Interface variants of a minibinder against rice GSTU1

The target is the N-terminal domain of GSTU1, a probable glutathione S-transferase from rice (Oryza sativa subsp. indica). The site spans a loop rich in hydrophobic residues, the helix that follows it and parts of neighboring loops.

Target sequence: KELVLLDFWVSPFGQRCRIAMAEKGLEFEYREEDLGNKSDLLLRSNPVHRKIPVLLHAGRPVSESLVILQYLDDAFPGTP

Starting binder, 85 residues: QRVVFNFAERKKGSKELVKFNYIVVKPDDAVEIIEAYIRGIEESSYYDPRERRIHLRYLRDLLNALKTDPNDEKAISLFKDIFGQ

Folding the sequences together gives this model.
Amino acid sequence: KELVLLDFWVSPFGQRCRIAMAEKGLEFEYREEDLGNKSDLLLRSNPVHRKIPVLLHAGRPVSESLVILQYLDDAFPGTP
Amino acid sequence: QRVVFNFAERKKGSKELVKFNYIVVKPDDAVEIIEAYIRGIEESSYYDPRERRIHLRYLRDLLNALKTDPNDEKAISLFKDIFGQ
Repeated sequence: KELVLLDFWVSPFGQRCRIAMAEKGLEFEYREEDLGNKSDLLLRSNPVHRKIPVLLHAGRPVSESLVILQYLDDAFPGTP
Repeated sequence: QRVVFNFAERKKGSKELVKFNYIVVKPDDAVEIIEAYIRGIEESSYYDPRERRIHLRYLRDLLNALKTDPNDEKAISLFKDIFGQ
């Protein structure tokens, strides 16, 4: 899928992104991370902080939940 | 110092989300952050009962670990992964 969210289901910041994407009607692939054994994809996608959430848009990573929200507003501006 | 938790209400019988909202907390420590999030989950209709139970159990286990030993490095690391950015 064009949008992939690397996430942890209990995370409030992942929840922030999931809610924002649902509010915008965006379809995405959800990928659950094991925080005790983080995937290579997560570590490559957010090498600085090595944390979820990470949004992959056409394979290009965007990290930090508030940055992701701003990115979604910029990339998908159509709805409130 | 400020932590914002985002919630929504789920339309009955649907995955559709309605009534998007948030709470703002100014916590003094990790325990206060976790307790505030637990309270938000307890009051939210975003989760079905099974999801809510699983979320709350996970968070209460983490909360108890930090209350038992505030220097528990594994619990601190997990807290930072979940609540830190």

In the starting model, the binder's helices cover target F8, W9, V10 and P12, while its first strand runs along the target helix past Q15, R16 and I19. All structures and effects on binding described here are computational predictions, not measurements.

The F83V mutant is predicted to bind far more weakly than the starting design. F83, in the binder's third helix, rests against target P12, and with valine there the complex cannot be modelled reliably. The short side chain probably cannot replace the ring's contact with the proline. The starting design remains the parent, the best design so far and the basis for the next edit.

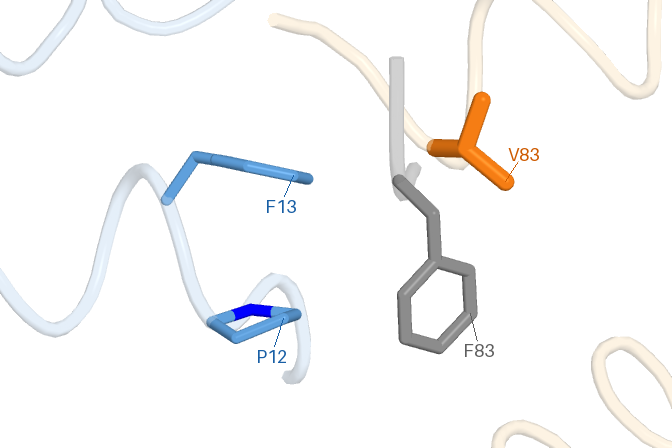
F83V beside target P12 and F13, with the old side chain in gray, the new one in orange and target residues in blue. Here and below, any dashes link polar atoms that lie close in one sampled model; some don't hold up in repeat predictions, and the text doesn't count them.

N6F is predicted to impair binding severely. In the parent, this first-strand asparagine makes a backbone hydrogen bond to target Q15, and lies against and hydrogen bonds to target R16. The mutant has no dependable placement on the target, perhaps because a rigid ring does not fit beside the helix.

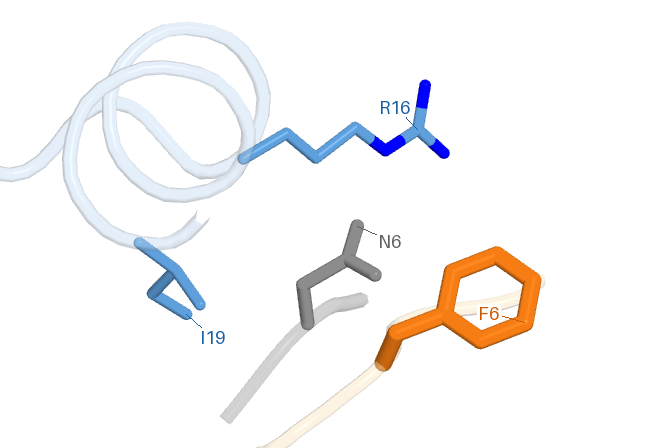
N6F with target R16 and I19.

K80E is expected to enhance affinity. The lysine, in the binder's third helix, only grazes target K51, whereas the glutamate makes a backbone hydrogen bond to it. Reversing the charge may also relieve repulsion, although no salt bridge appears. This mutant becomes the parent.

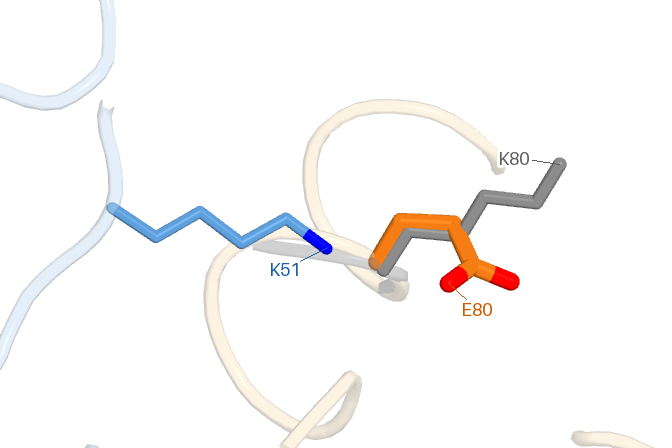
K80E with target K51.

With Y58I, predicted binding is much weaker. The tyrosine extends from the binder's second helix onto target F8 and V10, and the mutant yields no well-defined complex. Isoleucine is hydrophobic but probably lacks the reach and flat surface needed to cover this loop.

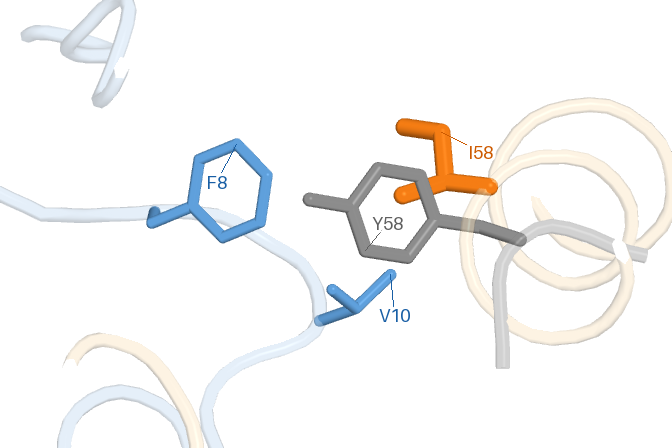
Y58I beside target F8 and V10.

F83L is expected to reduce affinity sharply. Replacing the ring that sits on target P12 again leaves the binder's position uncertain. Since leucine fares as poorly as valine despite its greater size, the position appears to need an aromatic face, a common partner for proline.

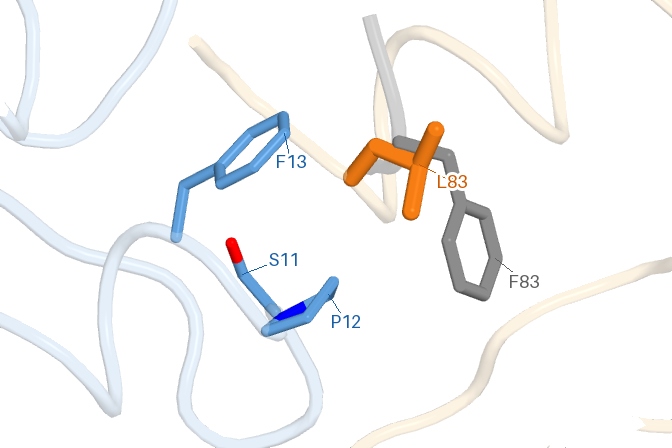
F83L with target S11, P12 and F13.

Q85N leaves predicted binding essentially unchanged. The binder's C-terminal residue still touches target F13 and now hydrogen bonds to target S65. Elsewhere, binder L17 reaches target I19, while binder H55 loses contact with target V10. These changes may offset one another, and the parent keeps its glutamine.

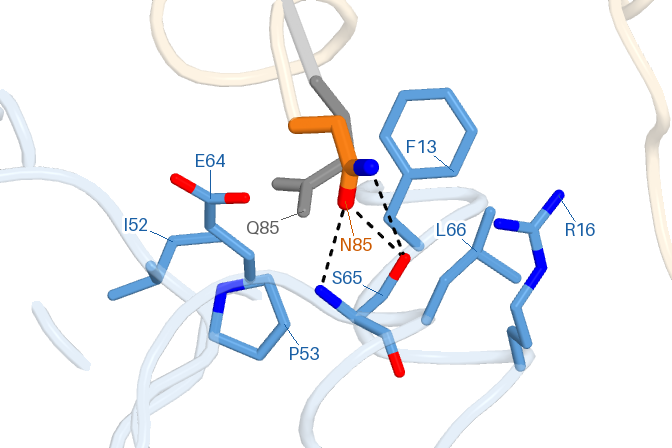
Q85N among target residues including F13, R16, E64 and S65.

The A8W mutant is predicted to bind more weakly. The first-strand alanine touches target I19, and tryptophan extends this contact to Q15 and R16. Other gains include a hydrogen bond from binder E51 to target W9, but binder V4 and N6 lose their backbone hydrogen bonds to target R16 and Q15, respectively. The bulky ring probably pries the strand away from the helix.

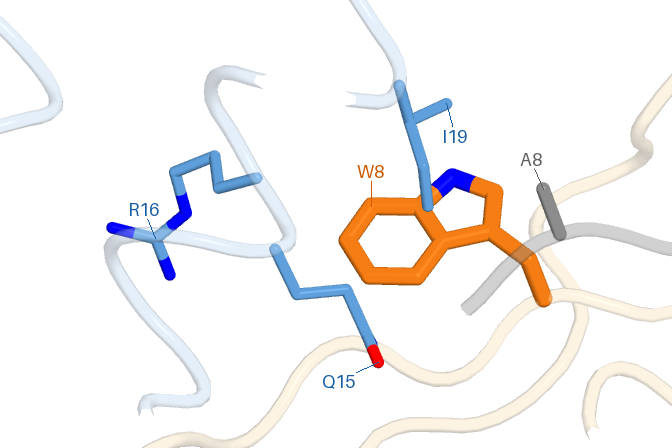
A8W with target Q15, R16 and I19.

Predicted binding is weaker with Q85W. The parent's glutamine lies against target F13, but tryptophan finds no lasting partner. Added contacts from binder L17 and Y37 apparently do not compensate. The terminus seems to accommodate a modest amide more readily than a large ring.

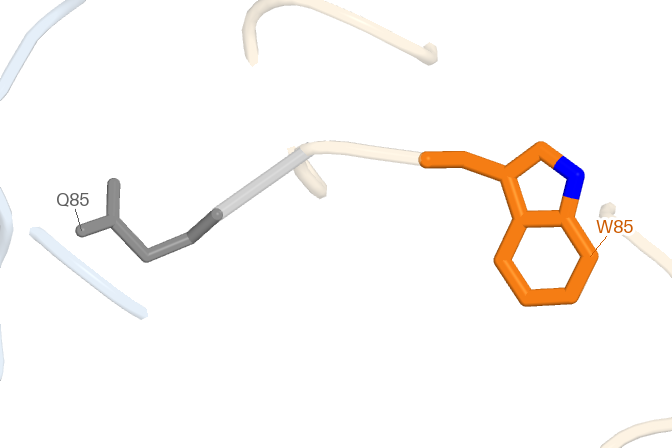
Q85W, with the old binder superimposed on the new pose.

N6M has little effect on predicted binding and is not carried forward. Methionine gives up the hydrogen bond to target R16 but still lies against it, keeps the backbone bond to target Q15 and reaches target I19. Taken with N6F, this suggests that the side-chain hydrogen bond is replaceable and that a flexible chain fits where a ring does not.

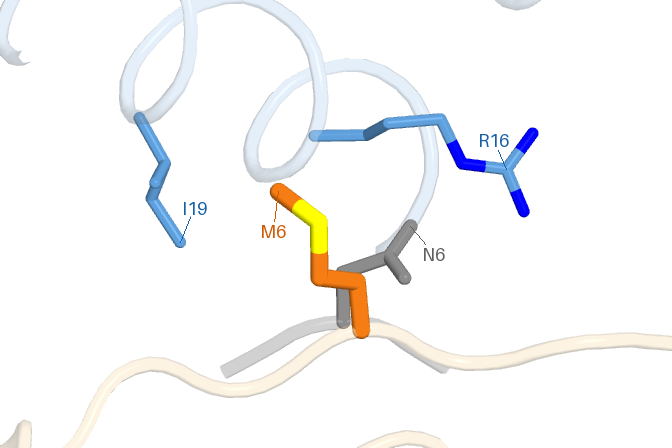
N6M beside target R16 and I19.

Y37W is predicted to impair binding greatly. The tyrosine, in the binder's first helix, hydrogen bonds to the backbone of target V10 and contacts target P12. No reliable complex emerges with tryptophan, which lacks the hydroxyl and may be too wide for this space.

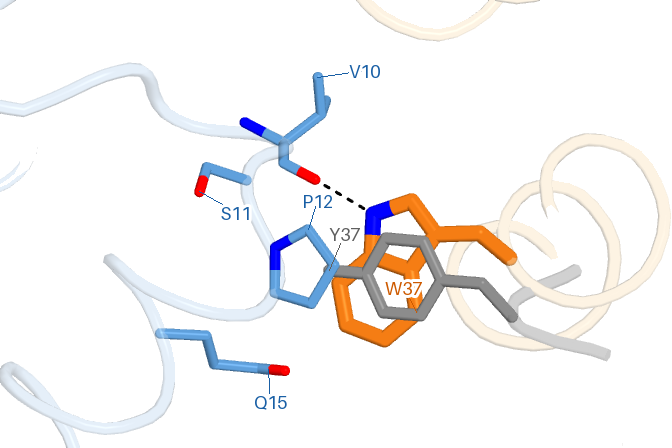
Y37W with target V10, S11, P12 and Q15.

For F7S, predicted binding is far weaker. The first-strand phenylalanine leans on target Q15 in the parent, and the mutant's binding mode is unresolved. Serine offers much less surface and may also give the strand less support within the binder's own fold.

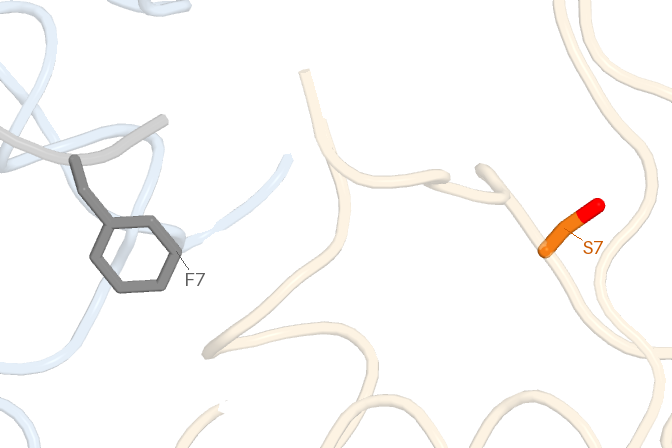
F7S, with the old binder overlaid on the new pose.

H55L is predicted to improve binding. Both side chains project from the binder's second helix onto target W9 and V10, and in the mutant binder I82 also touches target V10. Leucine plausibly suits this nonpolar patch better than the polar histidine does. K80E/H55L becomes the parent.

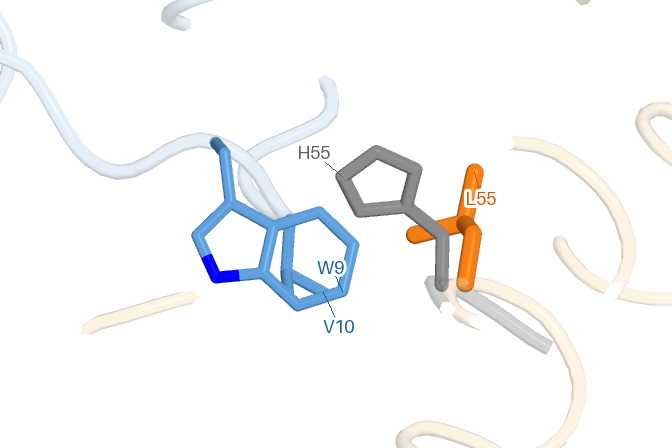
H55L with target W9 and V10.

The L66F mutant is predicted to bind more tightly. Neither residue at this second-helix position makes a persistent contact with the target, so the effect is presumably indirect, perhaps through repacking within the binder. Binder F20 now meets target I19 and E23, and binder Y46 meets target Q15, while binder K19 loses its salt bridge to target E23. The edit joins K80E/H55L in the parent.

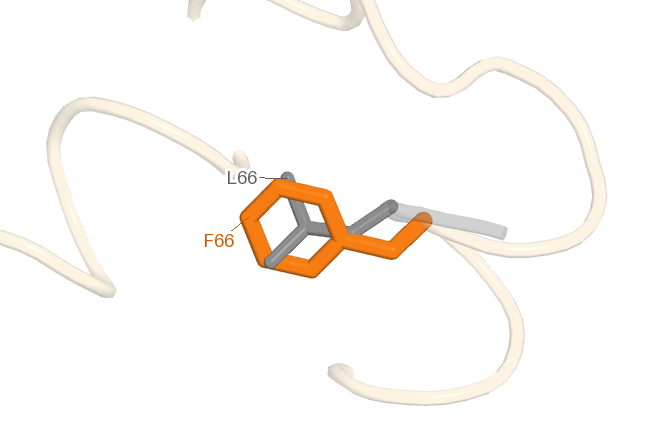
L66F in the binder, with no target residue near enough to be shown.

Y47L is expected to reduce affinity substantially. The tyrosine, in a binder loop, both hydrogen bonds to and rests on target Q15, whereas leucine has no stable contact with the target. Its shorter reach and lack of a hydroxyl are likely causes. New interactions elsewhere, including a hydrogen bond from binder Y37 to target Q15, do not make up the loss.

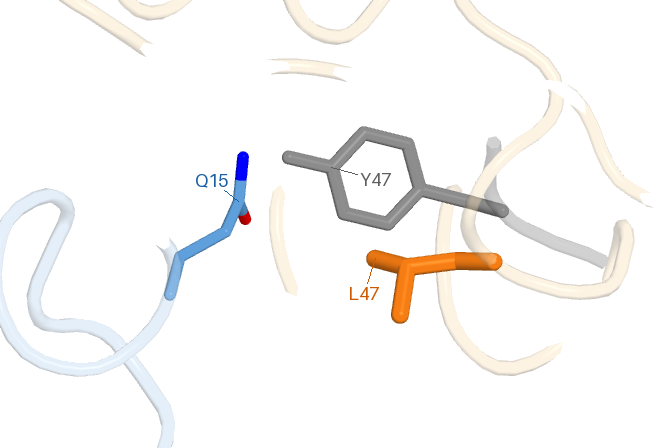
Y47L beside target Q15.

With A8K, the binder is predicted to bind much more weakly. Lysine retains the alanine's contact with target I19 and adds a salt bridge to target E23. Despite some gains elsewhere, the contacts of binder F20 and Y46 that arrived with L66F disappear. As with A8W, a larger side chain seems to gain its own contacts at the expense of more useful ones, and the parent keeps alanine.

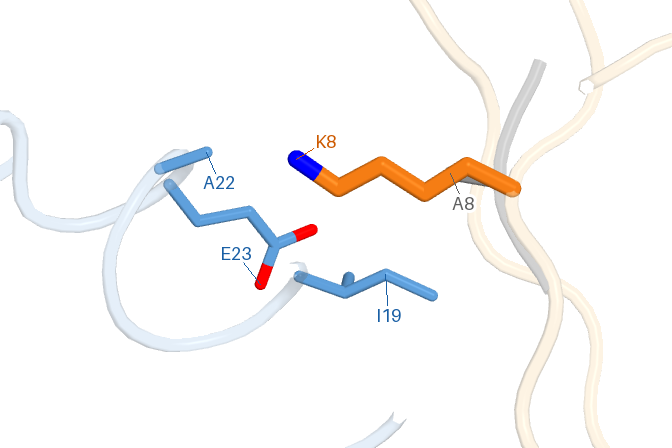
A8K with target I19, A22 and E23.

The best design overall is H55L/L66F/K80E, which is predicted to bind far more tightly than the starting design.

Final sequence: QRVVFNFAERKKGSKELVKFNYIVVKPDDAVEIIEAYIRGIEESSYYDPRERRILLRYLRDLLNAFKTDPNDEKAISLFEDIFGQ

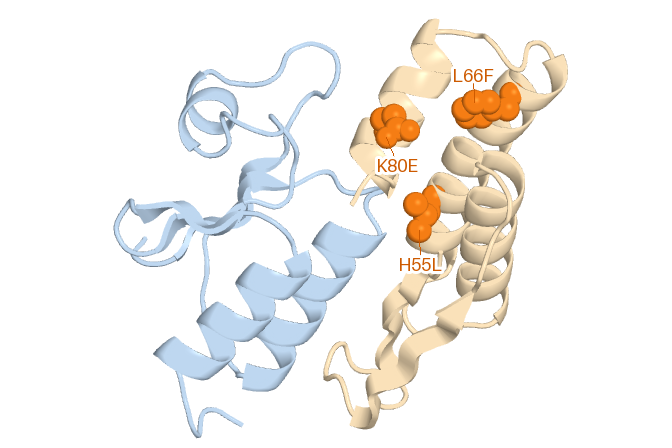
The final complex, with the target in pale blue, the binder in pale orange and side chains that differ from the start as orange spheres.

Against this target, the predictions favor a binder that covers the hydrophobic loop and the start of the adjoining helix with aromatic and other nonpolar side chains. They favor binder Y58 over target F8, W9 and V10, binder F83 on target P12, and leucine rather than histidine at binder position 55 against target W9 and V10. Tyrosine is preferred at binder positions 37 and 47, where it combines packing with hydrogen bonds to the target's V10 backbone and Q15, respectively. Phenylalanine is preferred at binder position 7 and, away from the interface, at 66, as is glutamate at 80 near target K51.

Along the target helix, the predictions favor a closely held first strand, with backbone hydrogen bonds from binder positions 4 and 6, asparagine or methionine at 6, and a small residue at 8. They disfavor large rings at binder positions 6, 8 and 85, lysine at 8, tryptophan at 37, and smaller replacements for the aromatic residues at 7, 47, 58 and 83. A new hydrogen bond or salt bridge does not by itself strengthen predicted binding and has to be weighed against the contacts it displaces.